Substitutions in a minibinder directed at a Bacillaceae DUF5071 domain-containing protein

The starting design was a 94-residue minibinder that laid two helices against a DUF5071 domain-containing protein from Bacillaceae. All structures and binding effects described here were computed, and none was measured.

Target sequence: MPLLPSLLEWIQDMNWPISEEVAELLLTFPKEIVPLIKDVLATNDDVWKYWCLEILVKRLPKELRKEFKVDLIRLVERSTADEKLEELDEIAYEILQMT

Starting design: SLRERFYVTFKLFLVEFVESIKNNESEFVRKIFKVMKRLVSYLIEQAENDPNFDGKEYELLMEKLDLIYEIEPYIDDPEVLKKYIDKMEKIFGQ

This is the structural model for those sequences.
């Protein structure tokens, strides 16, 4: 379904006019966006990573949030300098503390 | 460009909108419609604030907005919406 990857590109910058509505639509496909968000986390776009974590992963059901445990631990323990500048280690720690 | 991204995204929404109507996925139809309406409204606003905006492009956006307002009362009626599919593909697809 080519819609979901295209929608995820809108999360790159939450200042765009439809980004909140797009985020809400993405969250109606919680299982399907998990692998797509993992693809974002493998890129070098640290701002995109931040918004995917803040707006999408934080709002996923607990069982689906658990699928990010390894990705989040890497960010907490081994963020790059650029990832730390975008506070990815901090938001990853916050998500790991959610129950 | 941002405008090009809006049109590409709008065409992807059209495909899903039509499929959701055909499959009677009413919640999805409503959510997709909301975003499509926001996209068209945004582009019209840009056109109205730009004296150099292409007149033909503006005319096509106004046709899309007209169709949006025509179908909006029926957004919860999939049988009525199905009758609009050919018009949607023509107007939203241009």
């Amino acid at each position: 379904m080519p819609l979901l990857p295209s929608l995820l590109e809108w999360i790159q910058d939450m200042n765009w006019p439809i980004s909140e509505e797009v985020a809400e639509l993405l969250l109606t496909f919680p299982k399907e966006i998990v692998p797509l968000i993992k693809d974002v986390l493998a890129t070098n776009d640290d701002v995109w990573k931040y918004w995917c974590l803040e707006i999408l992963v934080k709002r996923l059901p607990k069982e689906l949030r658990k699928e990010f445990k390894v990705d989040l631990i890497r960010l907490v323990e081994r963020s790059t300098a650029d990832e730390k500048l975008e506070e990815l280690d901090e938001i990853a720690y916050e998500i790991l503390q959610m129950t | 460009s941002l405008r090009e991204r809006f049109y590409v995204t709008f065409k992807l929404f059209l495909v899903e909108f039509v499929e959701s109507i055909k499959n009677n996925e009413s919640e999805f139809v409503r959510k997709i419609f909301k975003v499509m309406k926001r996209l068209v409204s945004y582009l019209i606003e840009q056109a109205e604030n730009d004296p150099n905006f292409d007149g033909k492009e503006y005319e096509l956006l106004m046709e899309k907005l007209d169709l949006i307002y025509e179908i909006e009362p029926y957004i919860d009626d999939p049988e009525v919406l199905k009758k609009y599919i050919d018009k949607m593909e023509k107007i939203f697809g241009q």

On binder helix 1, L2, R5, F6 and T9 surrounded target W10, with T9 hydrogen-bonded to it, while F13 and E16 met target L3. On helix 2, F28 and K31 covered target L25, T28 and F29, and V35, R38, L39 and Y42 lay along target P17, I18 and E21. Binder R38 also formed a salt bridge with target E21 and a hydrogen bond to the backbone of target P17.

The first binder mutant combined R5E and Y42A. R5 had rested against target W10 and W16, and Y42 against target P17. In the prediction, this variant looked like a worse binder than the starting design, which remained the current lead. It could not be placed reliably on the target. Losing large side chains at both sites may have uncovered the target's rings, but the two effects could not be separated.

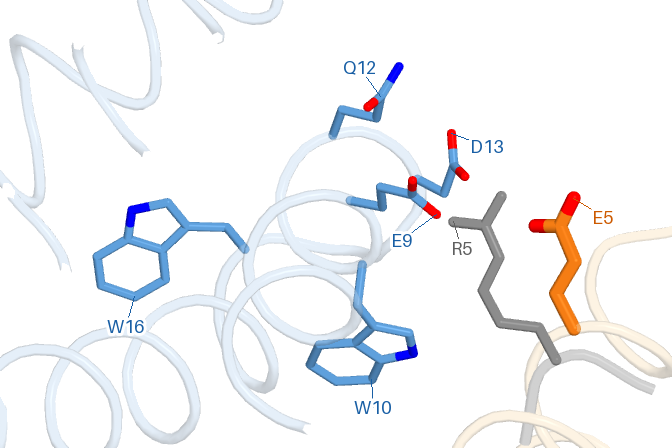
R5E is shown with target E9, W10, D13 and W16, with the old side chain in gray, the new one in orange and target residues in blue. Only one of the repeated predictions is pictured each time, with dashes for its possible hydrogen bonds; the text follows the consensus of the predictions, so the two can differ.

F13L changed a helix 1 phenylalanine that contacted target L3, L7 and L25. The substitution made predicted binding far stronger, and the mutant became the current lead. The leucine touched only target L3, but binder V35 now reached target V22 and binder L39 reached target W10. A smaller hydrophobic side chain may have let helix 2 settle closer to the target.

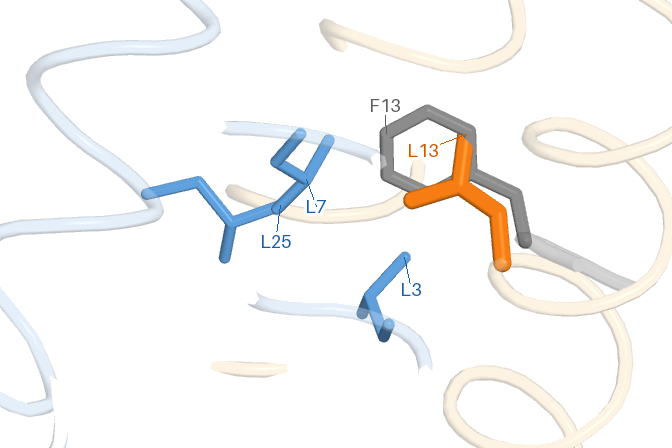
F13L is shown with target L3, L7 and L25.

T9W and L12M were made together. T9 had touched target W10 and hydrogen-bonded to both it and target S6, while L12 lay against target P2 and L3. The computed affinity came out far behind that of the current lead. Both new side chains contacted target S6, but the hydrogen bonds were gone, and binder L2 and R5 lost target W10. The bulky indole probably crowded this site, although the methionine may have contributed.

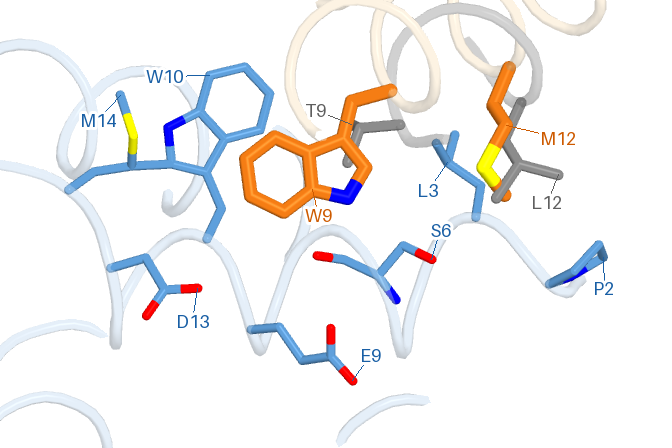
T9W and L12M are shown with target P2, L3, S6 and W10.

Y42R replaced a helix 2 tyrosine that, in the current lead, leaned on target W16 and P17. As modelled, the variant looked like neither a better nor a worse binder, and it was not kept. The arginine lay against target I18 instead, suggesting that another long side chain could stand in for the ring beside this loop.

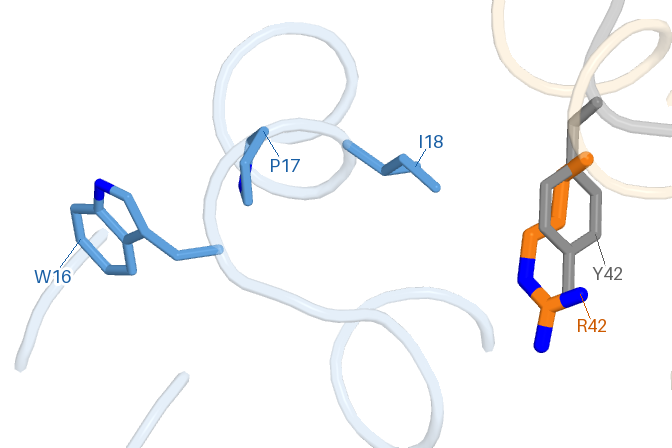
Y42R is shown with target W16, P17 and I18.

F6I altered a helix 1 residue that only grazed target W10 in the current lead. It made predicted binding weaker. The isoleucine made fuller contact with that tryptophan, but binder T9 no longer nestled against it, and binder V35 lost target V22 and L25. Branching next to the backbone may have shifted how the helices sat.

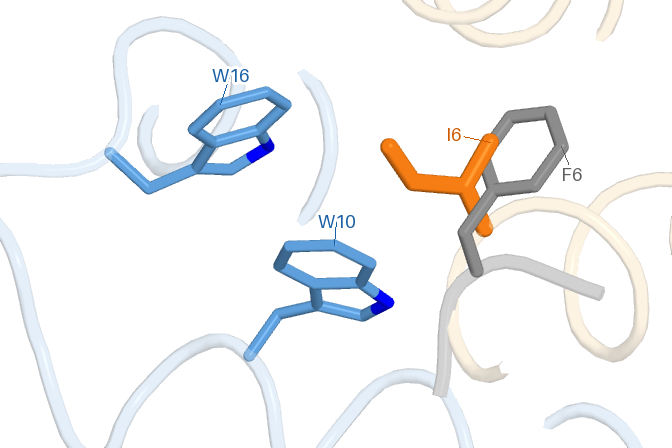
F6I is shown with target W10 and W16.

F6Y added a hydroxyl to the same ring at the edge of target W10. The modelled affinity came out behind that of the current lead. The tyrosine still only brushed the tryptophan, and binder F28 lost target T28. A polar group may have been unwelcome here, but the local contacts did not explain the result.

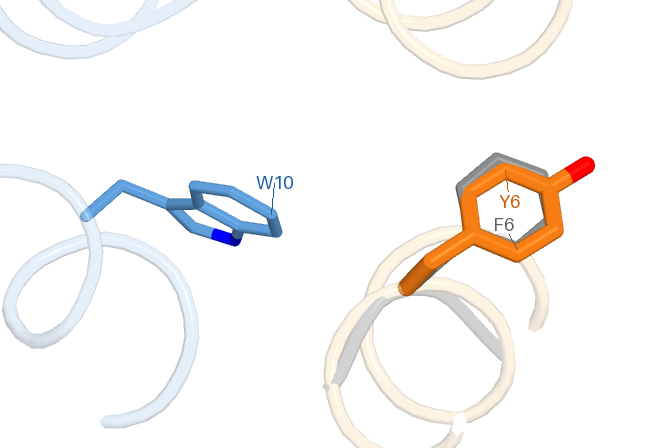
F6Y is shown with target W10.

L12I and L13Y changed neighboring helix 1 leucines, both of which touched target L3, with L12 also reaching target P2. The variant looked like a far worse binder than the current lead in the prediction, and no dependable bound arrangement emerged. Restoring an aromatic ring at position 13 plausibly undid the benefit of F13L, though the effect of L12I was not isolated.

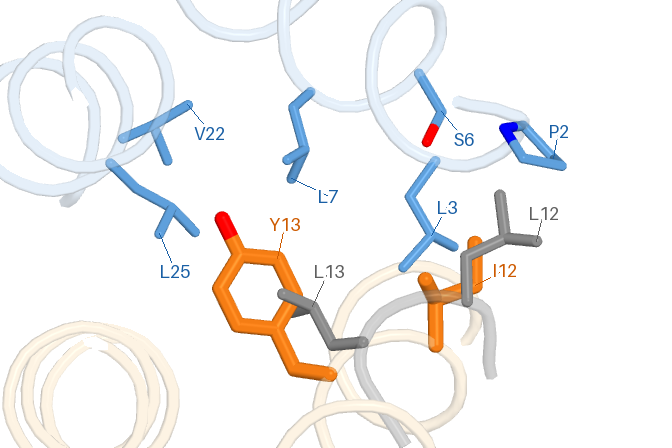
L12I and L13Y are shown with target P2, L3, L7 and L25.

L12F changed only the leucine beside target P2 and L3. It made predicted binding essentially no different, and the current lead was retained. The phenylalanine kept both contacts and added target S6, while binder F28 exchanged target T28 for target M1. Position 12 apparently had room for a ring but gained little from it.

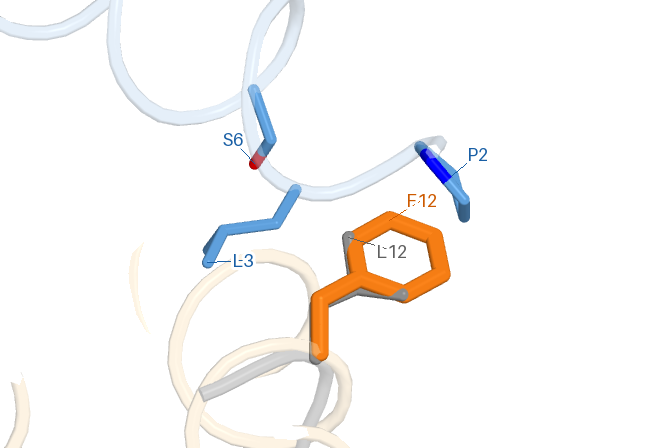
L12F is shown with target P2, L3 and S6.

T9K put a lysine in place of the threonine that hydrogen-bonded to target S6 and W10. Set against the current lead, its computed affinity came out far behind. The position of this mutant on the target was uncertain. A long, charged side chain was probably a poor match for a snug site beside the tryptophan.

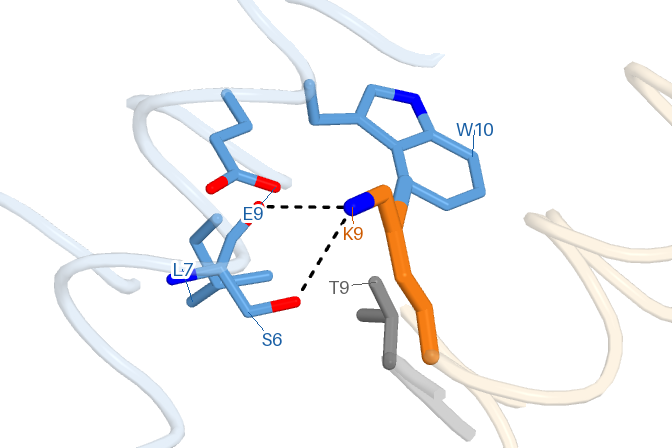
T9K is shown with target S6, L7, E9 and W10.

T9M replaced the same threonine, next to target S6 and W10, with a flexible, uncharged residue. The modelled variant looked like a far worse binder than the current lead. Methionine contacted target L7 and W10 but made neither hydrogen bond, and binder L39 lost target W10. Hydrophobic contact seemed unable to replace the small size and hydroxyl of threonine.

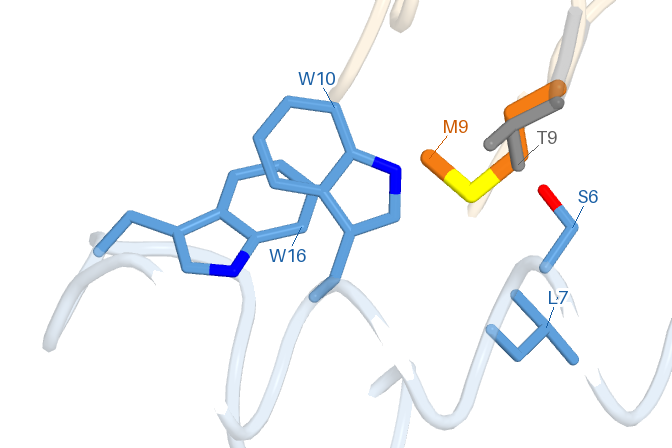
T9M is shown with target S6, L7, W10 and W16.

F6M exchanged the ring that skimmed target W10 for an unbranched chain. It left predicted binding about the same and was not carried forward. The methionine reached target W10 and P17, and binder R5 gained target W16. These gains may have been offset, because binder T9 lost its hydrogen bond to target S6, and binder T9 and L39 both lost packing against target W10.

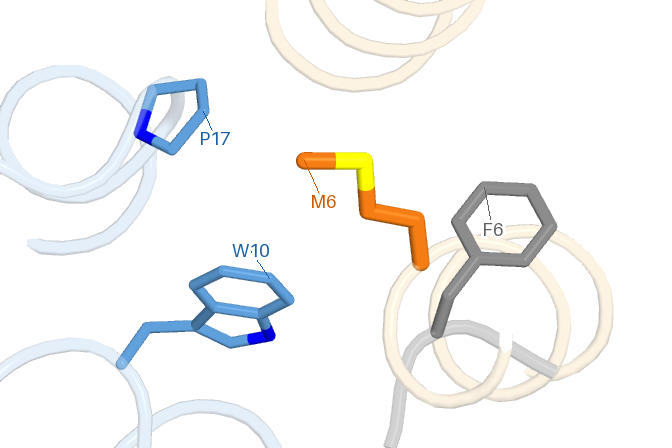
F6M is shown with target W10 and P17.

F6L was paired with L39I. F6 had made only glancing contact with target W10, while L39 on helix 2 touched target W10 and I18. The computed affinity came out ahead, and this mutant, which retained F13L, became the current lead. Binder L6 now spanned target W10 and I18, and I39 kept only the latter. Binder L2, R5 and K31 gained target P17, W16 and L25, respectively, whereas binder L12 lost target P2 and binder T9 kept only its hydrogen bond to target W10. Leucine, which branches farther from the backbone than isoleucine, may have fitted position 6 well, but neither substitution could be credited alone.

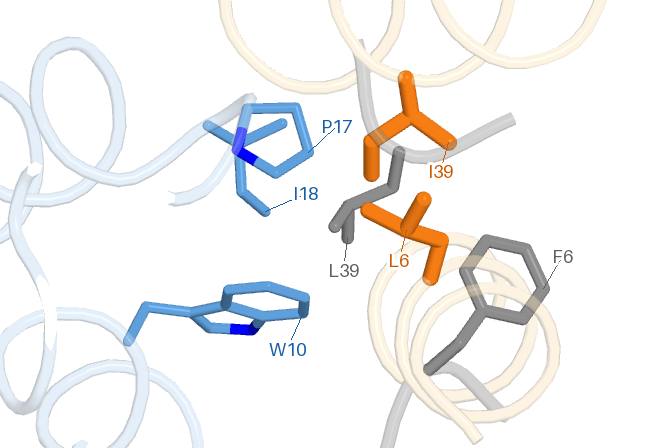
F6L and L39I are shown with target W10, P17 and I18.

R38F replaced a helix 2 arginine that lay along target P17, I18 and E21 and hydrogen-bonded to the proline's backbone. It made predicted binding weaker than that of the current lead. Phenylalanine touched the same residues without the hydrogen bond, and helix 2 lost contacts elsewhere with target I18 and L25. The arginine probably anchored this helix to the loop, with a charge that complemented target E21.

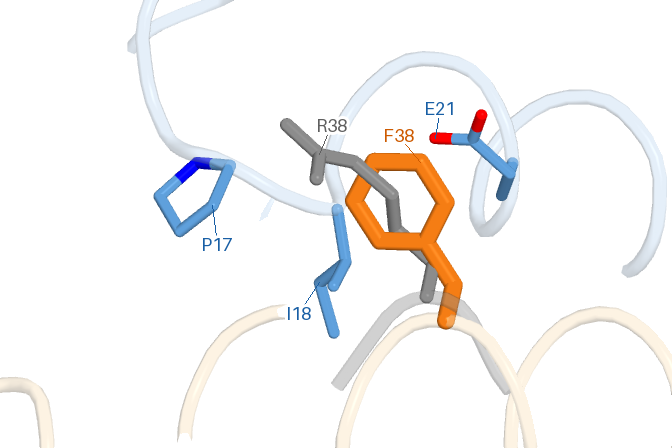
R38F is shown with target P17, I18 and E21.

R5W changed the helix 1 arginine that rested on target W10 and W16. By computation, the variant looked neither better nor worse than the current lead, and it was set aside. The new tryptophan kept both contacts and added target E9. Broad coverage of the target's rings therefore seemed to matter more here than positive charge.

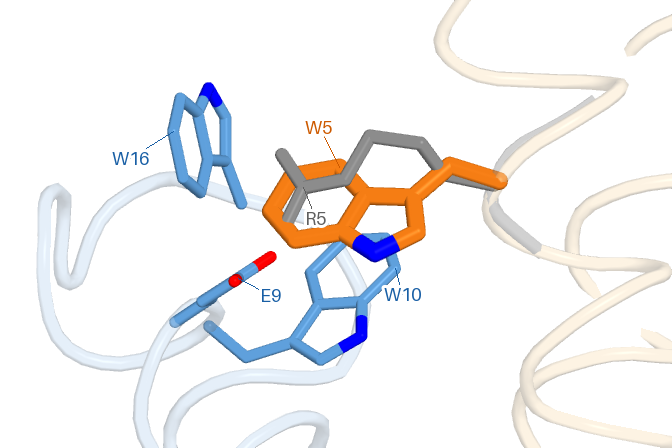
R5W is shown with target E9, W10 and W16.

L6V and T9L altered the leucine spanning target W10 and I18 and the threonine hydrogen-bonded to target W10. The predicted affinity came out far behind that of the current lead. Valine fell short of target I18, and the new leucine contacted target L7 and W10 with no hydrogen bond. The result resembled the other replacements of T9, although the short, branched valine may have added to the loss.

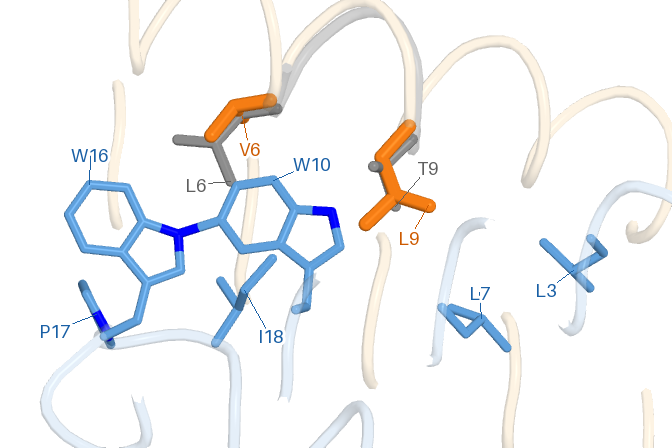
L6V and T9L are shown with target L7, W10, P17 and I18.

F28V shortened a helix 2 residue that sat against target L25 and F29. It made predicted binding stronger, and the mutant became the current lead. Valine kept only target F29, but binder L13, E27 and K31 picked up target L3, T28 and E24, respectively. As at position 13, removing a ring may have allowed neighboring residues to approach more closely.

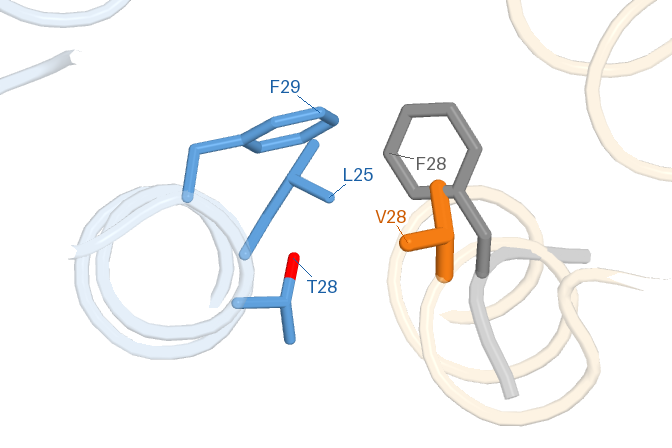
F28V is shown with target L25, T28 and F29.

The best design overall carried F6L, F13L, F28V and L39I. It was predicted to bind far better than the starting design, and its interface was modelled with confidence.

Final design: SLRERLYVTFKLLLVEFVESIKNNESEVVRKIFKVMKRIVSYLIEQAENDPNFDGKEYELLMEKLDLIYEIEPYIDDPEVLKKYIDKMEKIFGQ

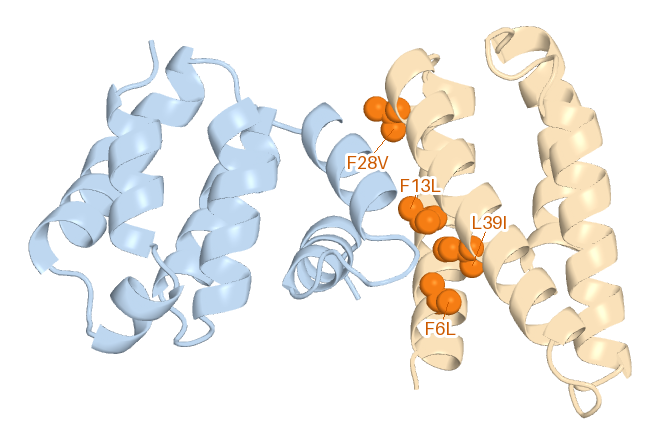
The final complex is shown with the target in pale blue, the binder in pale orange and the side chains that differ from the start as orange spheres.

The predictions favored a binder that enclosed target W10 and followed the hydrophobic surface formed by target L3, I18, L25 and F29. On helix 1, this meant a small, hydrogen-bonding threonine at position 9, leucine at 13, a large side chain such as arginine or tryptophan at 5, and leucine at 6, tested only together with isoleucine at 39. On helix 2, it meant valine at 28 and an arginine at 38 able to reach the target backbone, with K31, I32 and V35 supplying further contact, though these were never varied. Position 12 tolerated phenylalanine and position 42 tolerated arginine. The predictions disfavored larger residues at 9, aromatic rings at 13, 28 and 38, isoleucine or tyrosine at 6, and R5E combined with Y42A. A salt bridge between binder K34 and target E24 appeared only in mutants predicted to bind less well, so it was no sign of a better fit.